# Nanobody design against a bacterial glutaredoxin domain-containing protein

The starting design is a nanobody (VHH) modelled with its framework lying against a helix of the target, a bacterial glutaredoxin domain-containing protein, and its CDR loops reaching the neighbouring strands and an acidic loop. All structures and binding outcomes here are computed, and would have to be confirmed by experiment.

Target sequence: MGIVKIFYKDDCPMCPMAKQLKDHLREKNVAVDDFNVGTTEGLAEATFYRVMALPTILVEDEAENSLGEWRGNVPHIDEVLSAVHSA

Starting design: QVQLVESGGALVQPGGSLRLSCAASGFDLGPYSTRWYRQAPGKEREWVAGIKISTGKKSYEDSVEGRFTISRDDARNTVYLQMNSLKPEDTAVYYCAAAKWISGSRRIIYWGQGTQVTVSS

A model of the two together, with the target as the first chain:
Amino acid sequence: MGIVKIFYKDDCPMCPMAKQLKDHLREKNVAVDDFNVGTTEGLAEATFYRVMALPTILVEDEAENSLGEWRGNVPHIDEVLSAVHSA
Amino acid sequence: QVQLVESGGALVQPGGSLRLSCAASGFDLGPYSTRWYRQAPGKEREWVAGIKISTGKKSYEDSVEGRFTISRDDARNTVYLQMNSLKPEDTAVYYCAAAKWISGSRRIIYWGQGTQVTVSS
Repeated sequence: MGIVKIFYKDDCPMCPMAKQLKDHLREKNVAVDDFNVGTTEGLAEATFYRVMALPTILVEDEAENSLGEWRGNVPHIDEVLSAVHSA
Repeated sequence: QVQLVESGGALVQPGGSLRLSCAASGFDLGPYSTRWYRQAPGKEREWVAGIKISTGKKSYEDSVEGRFTISRDDARNTVYLQMNSLKPEDTAVYYCAAAKWISGSRRIIYWGQGTQVTVSS
């Protein structure tokens, strides 16, 4: 089962949609970790994943294998759920 | 005491080489994803190189690929960064980090204190 990683910053115009996605995923008991790239820790993670656009949504398994990614856009929740359950 | 301690930072001329070490004490480094970061004066701390837990695969930020090599010696519980062909823009404090899966999230658990690398003619 995959974990969702969401990268954002506070003044990002498209990031409210990513917050809605995060809330809906958590309502379905999907593990979601979010990273504010304006913070030292959030930027450290973002540079590791080569996040170049915001928002960015990644799905990984525990071994850091990519299960899905959407860079600079917010996918429909069904796409994310499919990626989470593909592990 | 649990800690990461970096060493090997120095002043070197452009084109020179350095080997940084990051020794883990109080815990085994093996189950951690290990990464190097750097922070130049007035800039953010940014990722440089890493080793994946599952495969041991190494990855590098574009500007250092081909010049830097990350490695790990499990017997010494130590991660290294071999830095060749150093440039003035490589001047920074270098930090190692250990990241592990915790509670459904992968997080950086430990940071080192940093070691200064200065590349200047």

Numbering runs sequentially along each chain and follows no antibody scheme. Binder framework residues Y37, E44, E46, W47 and W111 cover the target helix from E41 to F48, and binder D62 pairs with target R50. In CDR1, R35 forms a salt bridge with target E45 and rests on F48. In CDR2, K52 and S54 bond to the target backbone at E64 and A63. In CDR3, W101 lies against target I3 and E62, S105 and R107 engage target D33, and R106 reaches target E62 and E64.

1. The S33I and I108R mutant's engagement with the target likely fades sharply. Originally, binder S33 just grazes target E64, and binder I108 grazes target E41, A44 and E45. The mutant has no reliable placement on the target. Larger side chains may crowd these spots, but the two effects cannot be separated. The starting design remains the working design.

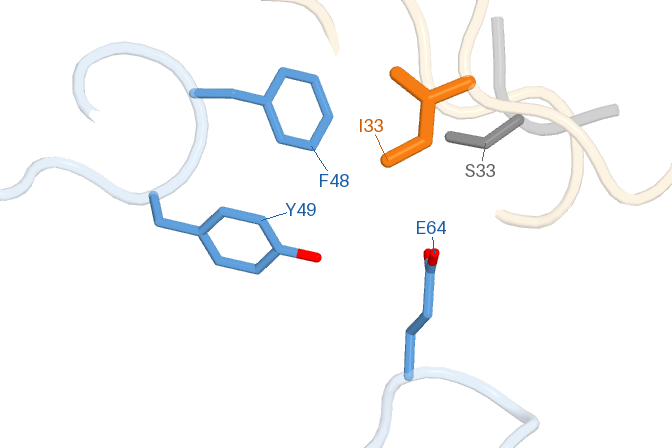
S33I beside target F48, Y49 and E64, with the old side chain in gray, the new one in orange and target residues in blue. Dashes in these pictures mark polar contacts in a single prediction; the text counts only contacts that most of the models share.

2. If K58T and R106H are made, binding is likely to be better. Binder position 58 has no lasting contact before or after. R106 has a salt bridge with target E64 and a bond to the E62 backbone. H106 gives these up but stays against E64, hydrogen-bonds to target K5 and E64, and uses its backbone to bond to target K5 and D33. Binder R107 settles against target D33 and F35, while binder S54 lets go of A63. A compact, mostly neutral histidine may suit this patch of mixed charge, though neither edit is tested alone. Both enter the working design.

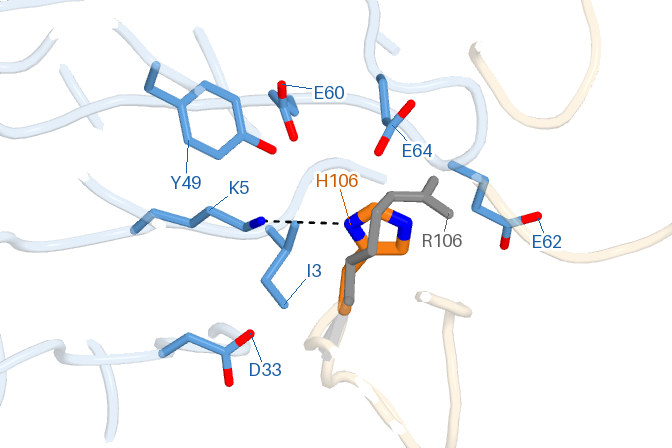
R106H among target K5, D33, E62 and E64.

3. Relative to the working design, R35T with H106A makes the predicted interaction much weaker. Binder R35 now bridges target E45 and E64, and H106 links target K5, D33 and E64. The mutant cannot be placed with confidence, plausibly because threonine and alanine are too short to make those side-chain bonds. Neither edit is kept.

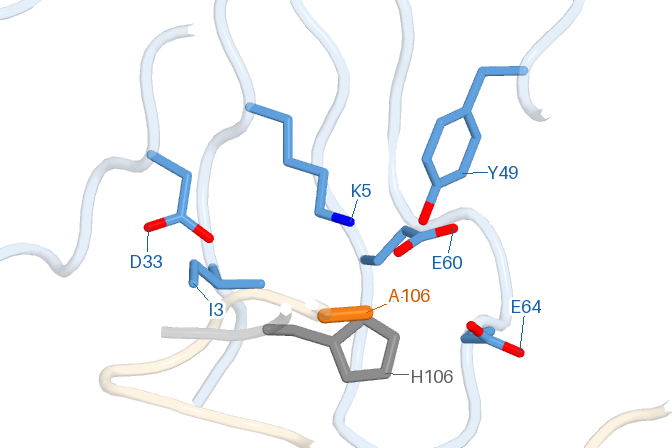
H106A near target K5, D33 and E64, with the mutant laid onto the earlier design's pose.

4. With R35H and I108N, engagement likely drops steeply. The edits replace the arginine that pairs with target E45 and E64 and an isoleucine that skims the target helix, and no dependable pose results. Histidine probably lacks the reach and charge for those glutamates, although I108N may contribute. Both are dropped.

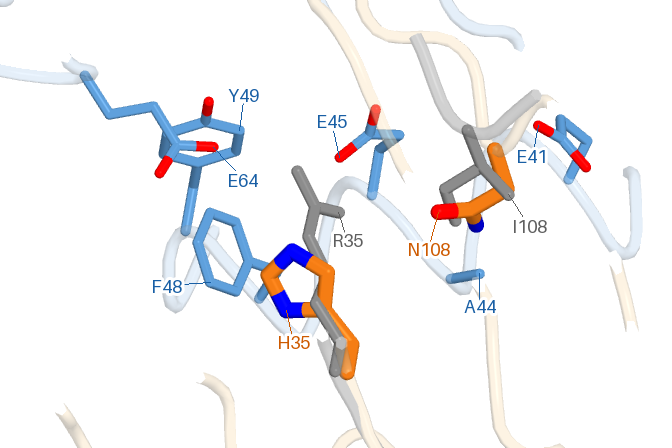
R35H and I108N beside target E41, A44, E45, F48 and E64.

5. If W101Y and H106Y are made, binding is likely to be poorer. Binder Y101 keeps tryptophan's contacts with target I3 and E62 but loses D61. Y106 still bonds to target D33 and E64, yet only leans on K5, where histidine makes hydrogen bonds. Binder S54 regains target A63, while R107 loses its packing against target D33 and F35. The missing K5 bonds may matter, but either edit could be responsible, and the working design stays as it is.

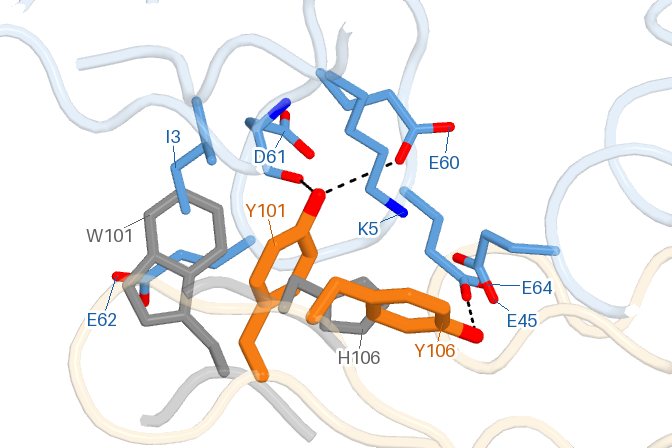
H106Y and W101Y with target I3, K5, D61, E62 and E64.

6. R35K alone makes the modelled interaction much weaker, and is not kept. Arginine pairs with target E45 and E64 while lying on F48, and with lysine the complex has no convincing pose. Positive charge alone therefore seems insufficient. Arginine's flat guanidinium group can bond in several directions and rest against an aromatic ring, which lysine's amine probably cannot match.

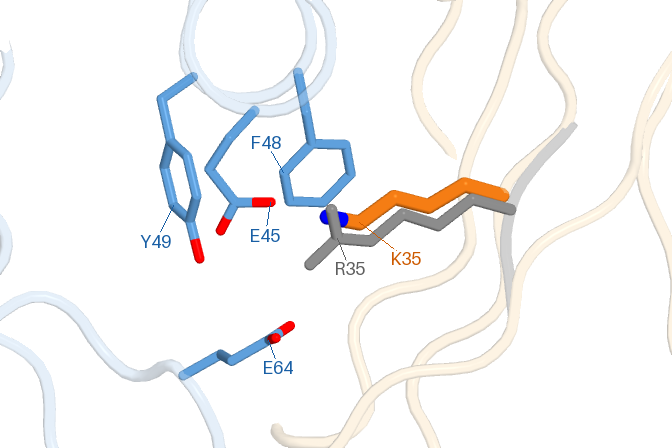
R35K beside target E45, F48, Y49 and E64.

7. The R35E and G104K mutant's engagement likely falls a long way. No trustworthy pose emerges. Glutamate at binder position 35 would be expected to repel target E45 and E64, arginine's former partners. Lysine also adds bulk where G104 only brushes target I3 and A31, with unknown effect. Both are discarded.

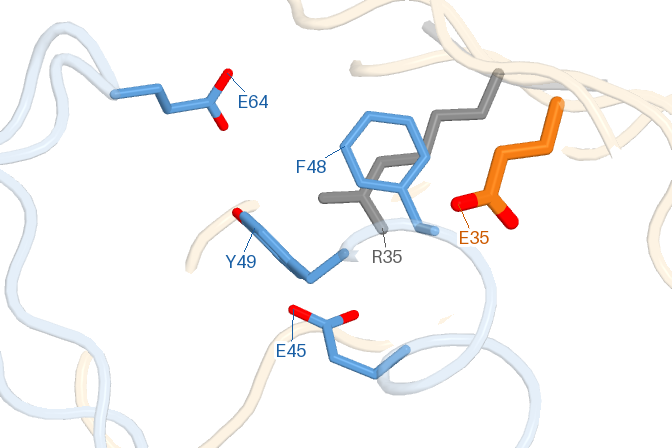
R35E with target E45, F48, Y49 and E64.

8. If Y32A is made, binding is likely to be better. Neither tyrosine nor alanine at this CDR1 position holds a contact with the target, so the effect appears indirect. Binder H106 gains a hydrogen bond to target E60, and binder I108 now sits against target E45 and bonds to it through its own backbone, while R107 loses its packing on target D33. Removing the ring may let CDR3 settle differently. Y32A joins the working design.

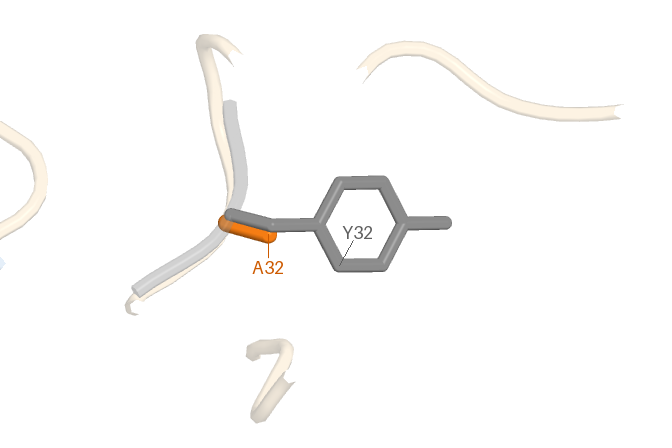
Y32A, with no target residue close enough to be drawn.

9. Relative to the working design, H106A with R107Y makes the computed interaction much weaker. A106 retains none of histidine's bonds to target K5, D33, E60 and E64. Y107 stays on target F35 and gains bonds to K5 and E45, but gives up arginine's salt bridge with D33 and its bond to the D34 backbone. Binder S105 and I108 also lose hydrogen bonds. Tyrosine's new contacts apparently cannot replace this network, and neither edit is kept.

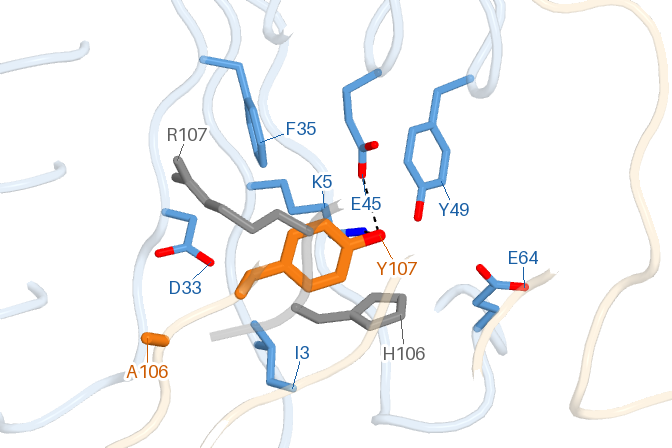
R107Y and H106A among target K5, D33, F35, E45 and E64.

10. The W101Y and S105G mutant's engagement likely fades. Binder Y101 loses target D61 but adds hydrogen bonds to K5 and E60, and CDR2 gains contacts with target A63 and E64. However, G105 lacks serine's bond to target D33, and neighbouring H106 loses its bonds to target K5 and D33. A flexible glycine may loosen this stretch of CDR3. The pair is not carried forward.

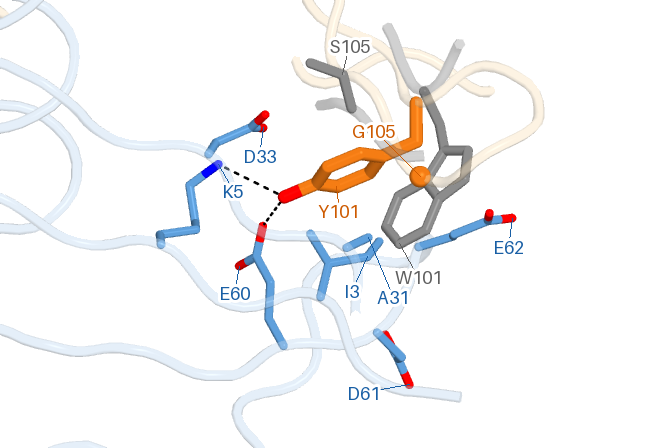
W101Y and S105G near target I3, K5, D33, E60 and E62.

11. If W101Y and I102E are made, binding is likely to be better. Binder Y101 stays against target I3 and E62, trading tryptophan's contact with D61 for a hydrogen bond to E62. Position 102 has no persistent contact as either residue, and H106 loses its side-chain bonds to target K5 and E60. Tyrosine's hydroxyl may suit the acidic loop, and glutamate may suit an exposed position, but the contacts do not clearly explain the gain. Both edits enter the working design.

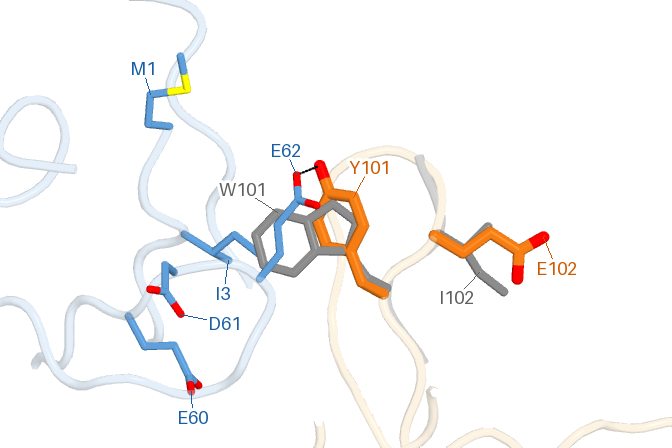
W101Y and I102E beside target I3, E60, D61 and E62.

12. Against the working design, S54E with S105A makes the predicted interaction much weaker. Binder E54 presses on target A63, which serine only skims. A105 rests on target I3 instead of bonding to D33. Binder Y101 gains a bond to target E60, and H106 stops packing against E64. Losing the serine hydroxyl at 105 and bringing a negative charge to an acidic loop are both plausible costs. Neither edit is kept.

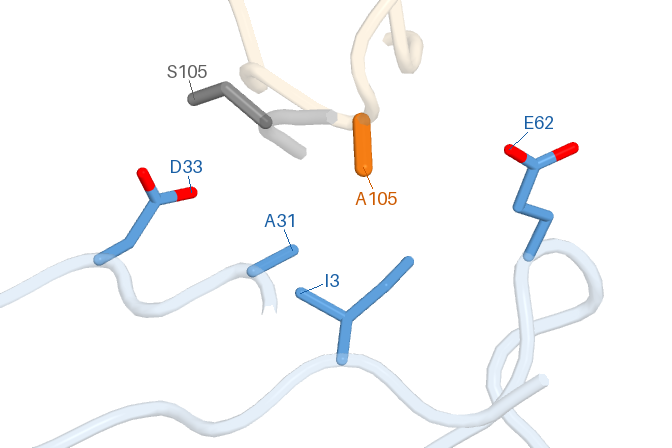
S105A with target I3, A31, D33 and E62.

13. With T55S and S105G, engagement likely fades greatly. Binder position 55 makes no steady contact either way. G105 loses the bond to target D33, and H106 loses its backbone bonds to target K5 and D33 and its bond to E64. Binder Y101 gains a bond to target K5, and R107 pairs with target E45 but approaches the like-charged K5. These gains seem not to offset the loosened loop, and both edits are dropped.

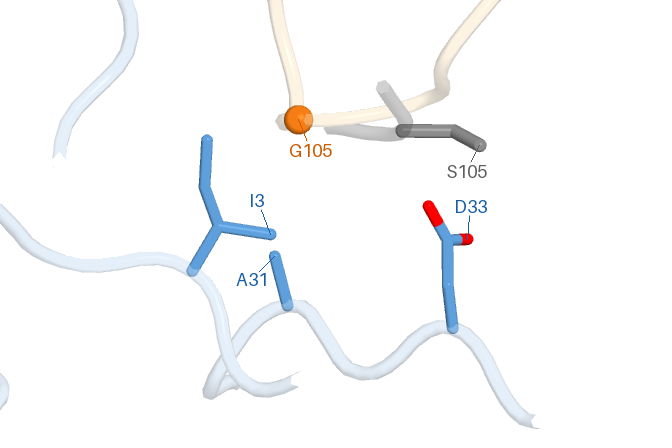
S105G near target I3, A31 and D33.

14. If A99V and S105G are made, binding is likely to be far poorer. Neither residue at binder position 99 holds a target contact. G105 bonds through its backbone to target E62, leaving D33, and H106 again loses its backbone bonds. Binder Y37 also loses its bond to target A44. New bonds from binder S54 and Y101 appear not to compensate, so the working design is unchanged.

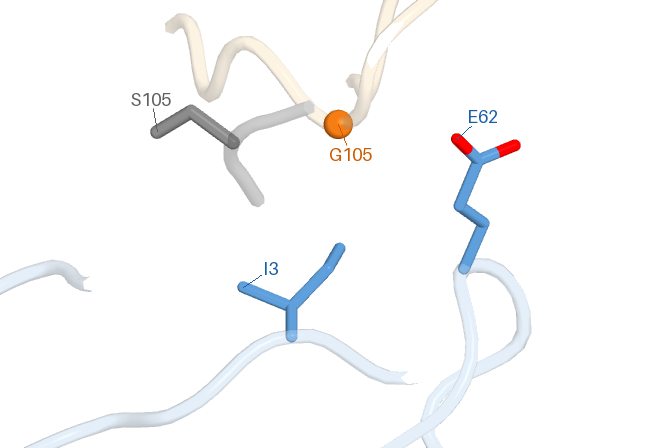
S105G near target I3 and E62, with the old binder laid onto the new pose.

15. Relative to the working design, I109D makes the modelled interaction weaker, and is not kept. This CDR3 position has no stable target contact before or after, so the contacts do not explain the result. Aspartate might disturb the loop's own packing or add unfavourable charge near an acidic surface.

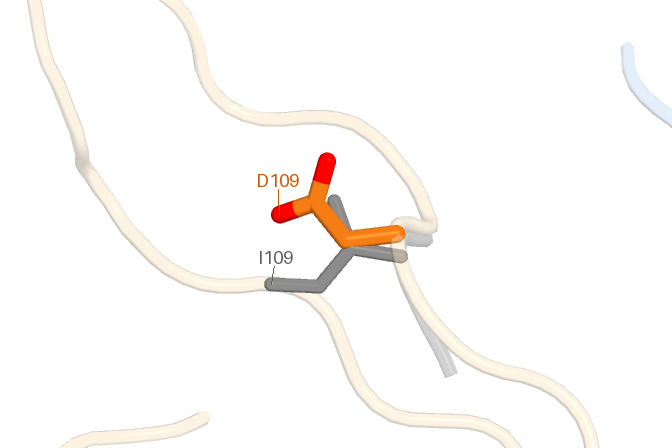
I109D, with no target residue near enough to show.

16. The R35S mutant's engagement likely weakens sharply. Serine keeps neither arginine's salt bridges with target E45 and E64 nor its contact with F48, and the binder shifts. Binder S33 and Y37 lose their bonds to target E64 and A44, and binder E44 leaves target L43. Y37 now meets target T40, and binder K52 comes close to the positive target K5. This single edit suggests that R35 helps set the whole orientation, and arginine stays.

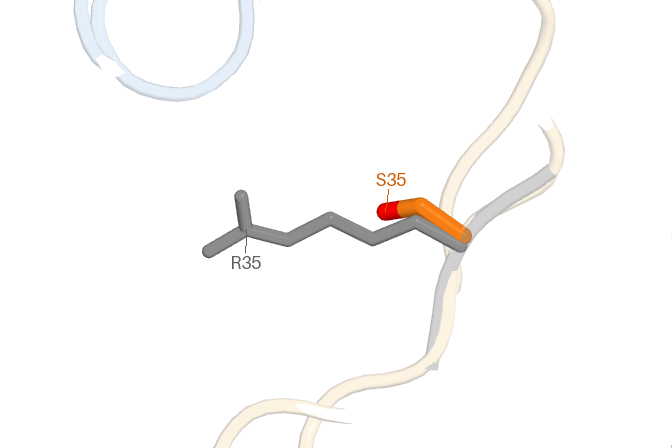
R35S with the old binder laid onto the new pose and no target residue close enough to be drawn.

17. If S105G and I108R are made, binding is likely to be much poorer. G105 gives up target D33, and H106 loses bonds to target K5, D33 and E64, although binder I53 and Y101 gain hydrogen bonds. R108 loses isoleucine's packing and backbone bond with target E45 and forms no salt bridge in return, perhaps because it does not fit there. Both edits are discarded.

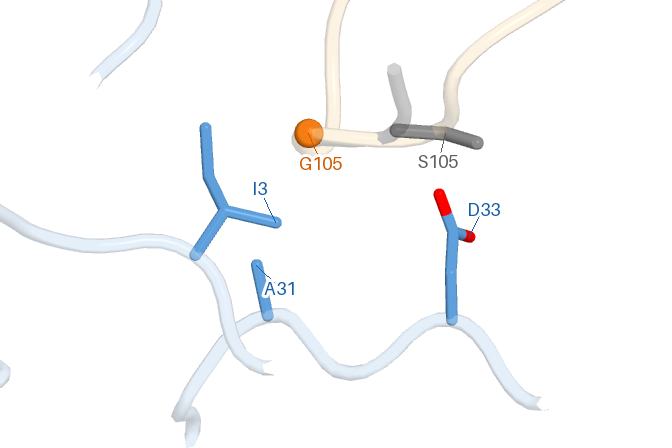
S105G beside target I3, A31 and D33.

18. Compared with the working design, P31I with S105G makes the predicted interaction much weaker. Binder P31 has no regular target contact, whereas S105 bonds to target D33, and the mutant finds no reliable pose. Losing proline's rigidity in CDR1 may compound a looser CDR3. Neither edit is kept.

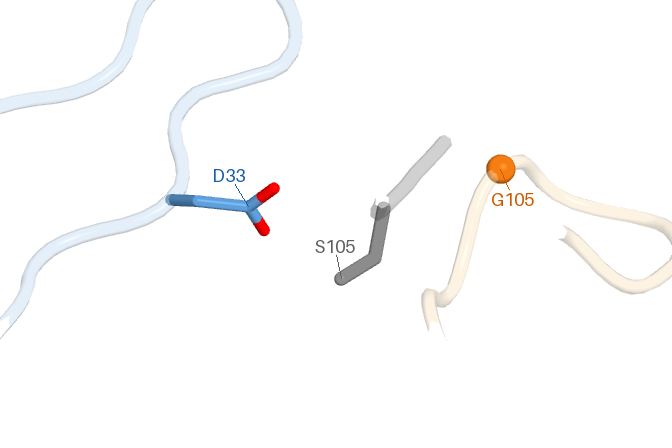
S105G beside target D33, with the mutant laid onto the earlier design's pose.

The best design overall is mutant 11, which carries Y32A, K58T, W101Y, I102E and R106H and is predicted to bind far better than the start.

Final design: QVQLVESGGALVQPGGSLRLSCAASGFDLGPASTRWYRQAPGKEREWVAGIKISTGKTSYEDSVEGRFTISRDDARNTVYLQMNSLKPEDTAVYYCAAAKYESGSHRIIYWGQGTQVTVSS

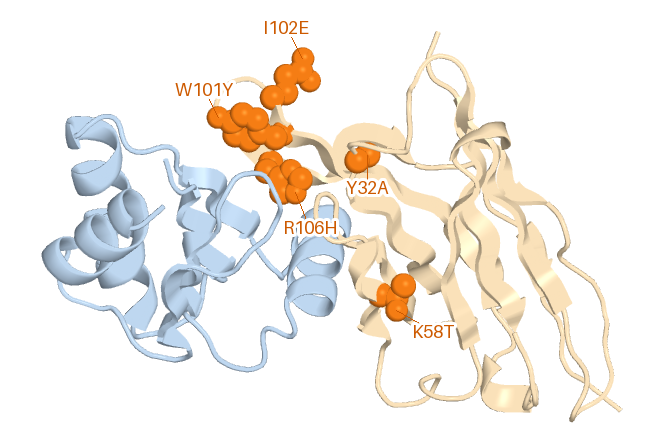
The whole final complex, with the target in pale blue, the binder in pale orange and the side chains that differ from the start as orange spheres.

Against this target, the predictions most clearly favor arginine at binder position 35, bridging target E45 and E64 over F48. Every mutant that replaces it fares far worse, even with lysine. The framework residues Y37, E44, E46, W47 and W111 cover the target helix, though no edit tests them.

In CDR3, the predictions favor a small hydrogen-bonding serine at 105 for target D33, and histidine at 106, whose backbone holds target K5 and D33 while its ring meets E64. They go with R107 along target D34 and F35, and I108 against target E45. Tyrosine at 101 is part of a gain only alongside I102E. All of these preferences rest on paired edits, whereas the benefit of a small alanine at binder position 32 is seen alone.

The predictions disfavor glycine or alanine at 105, alanine or tyrosine at 106, and arginine or asparagine at 108 in the combinations tried, as well as aspartate at 109. New contacts elsewhere do not appear to make up for losing the R35 bridge or CDR3's hold on target D33.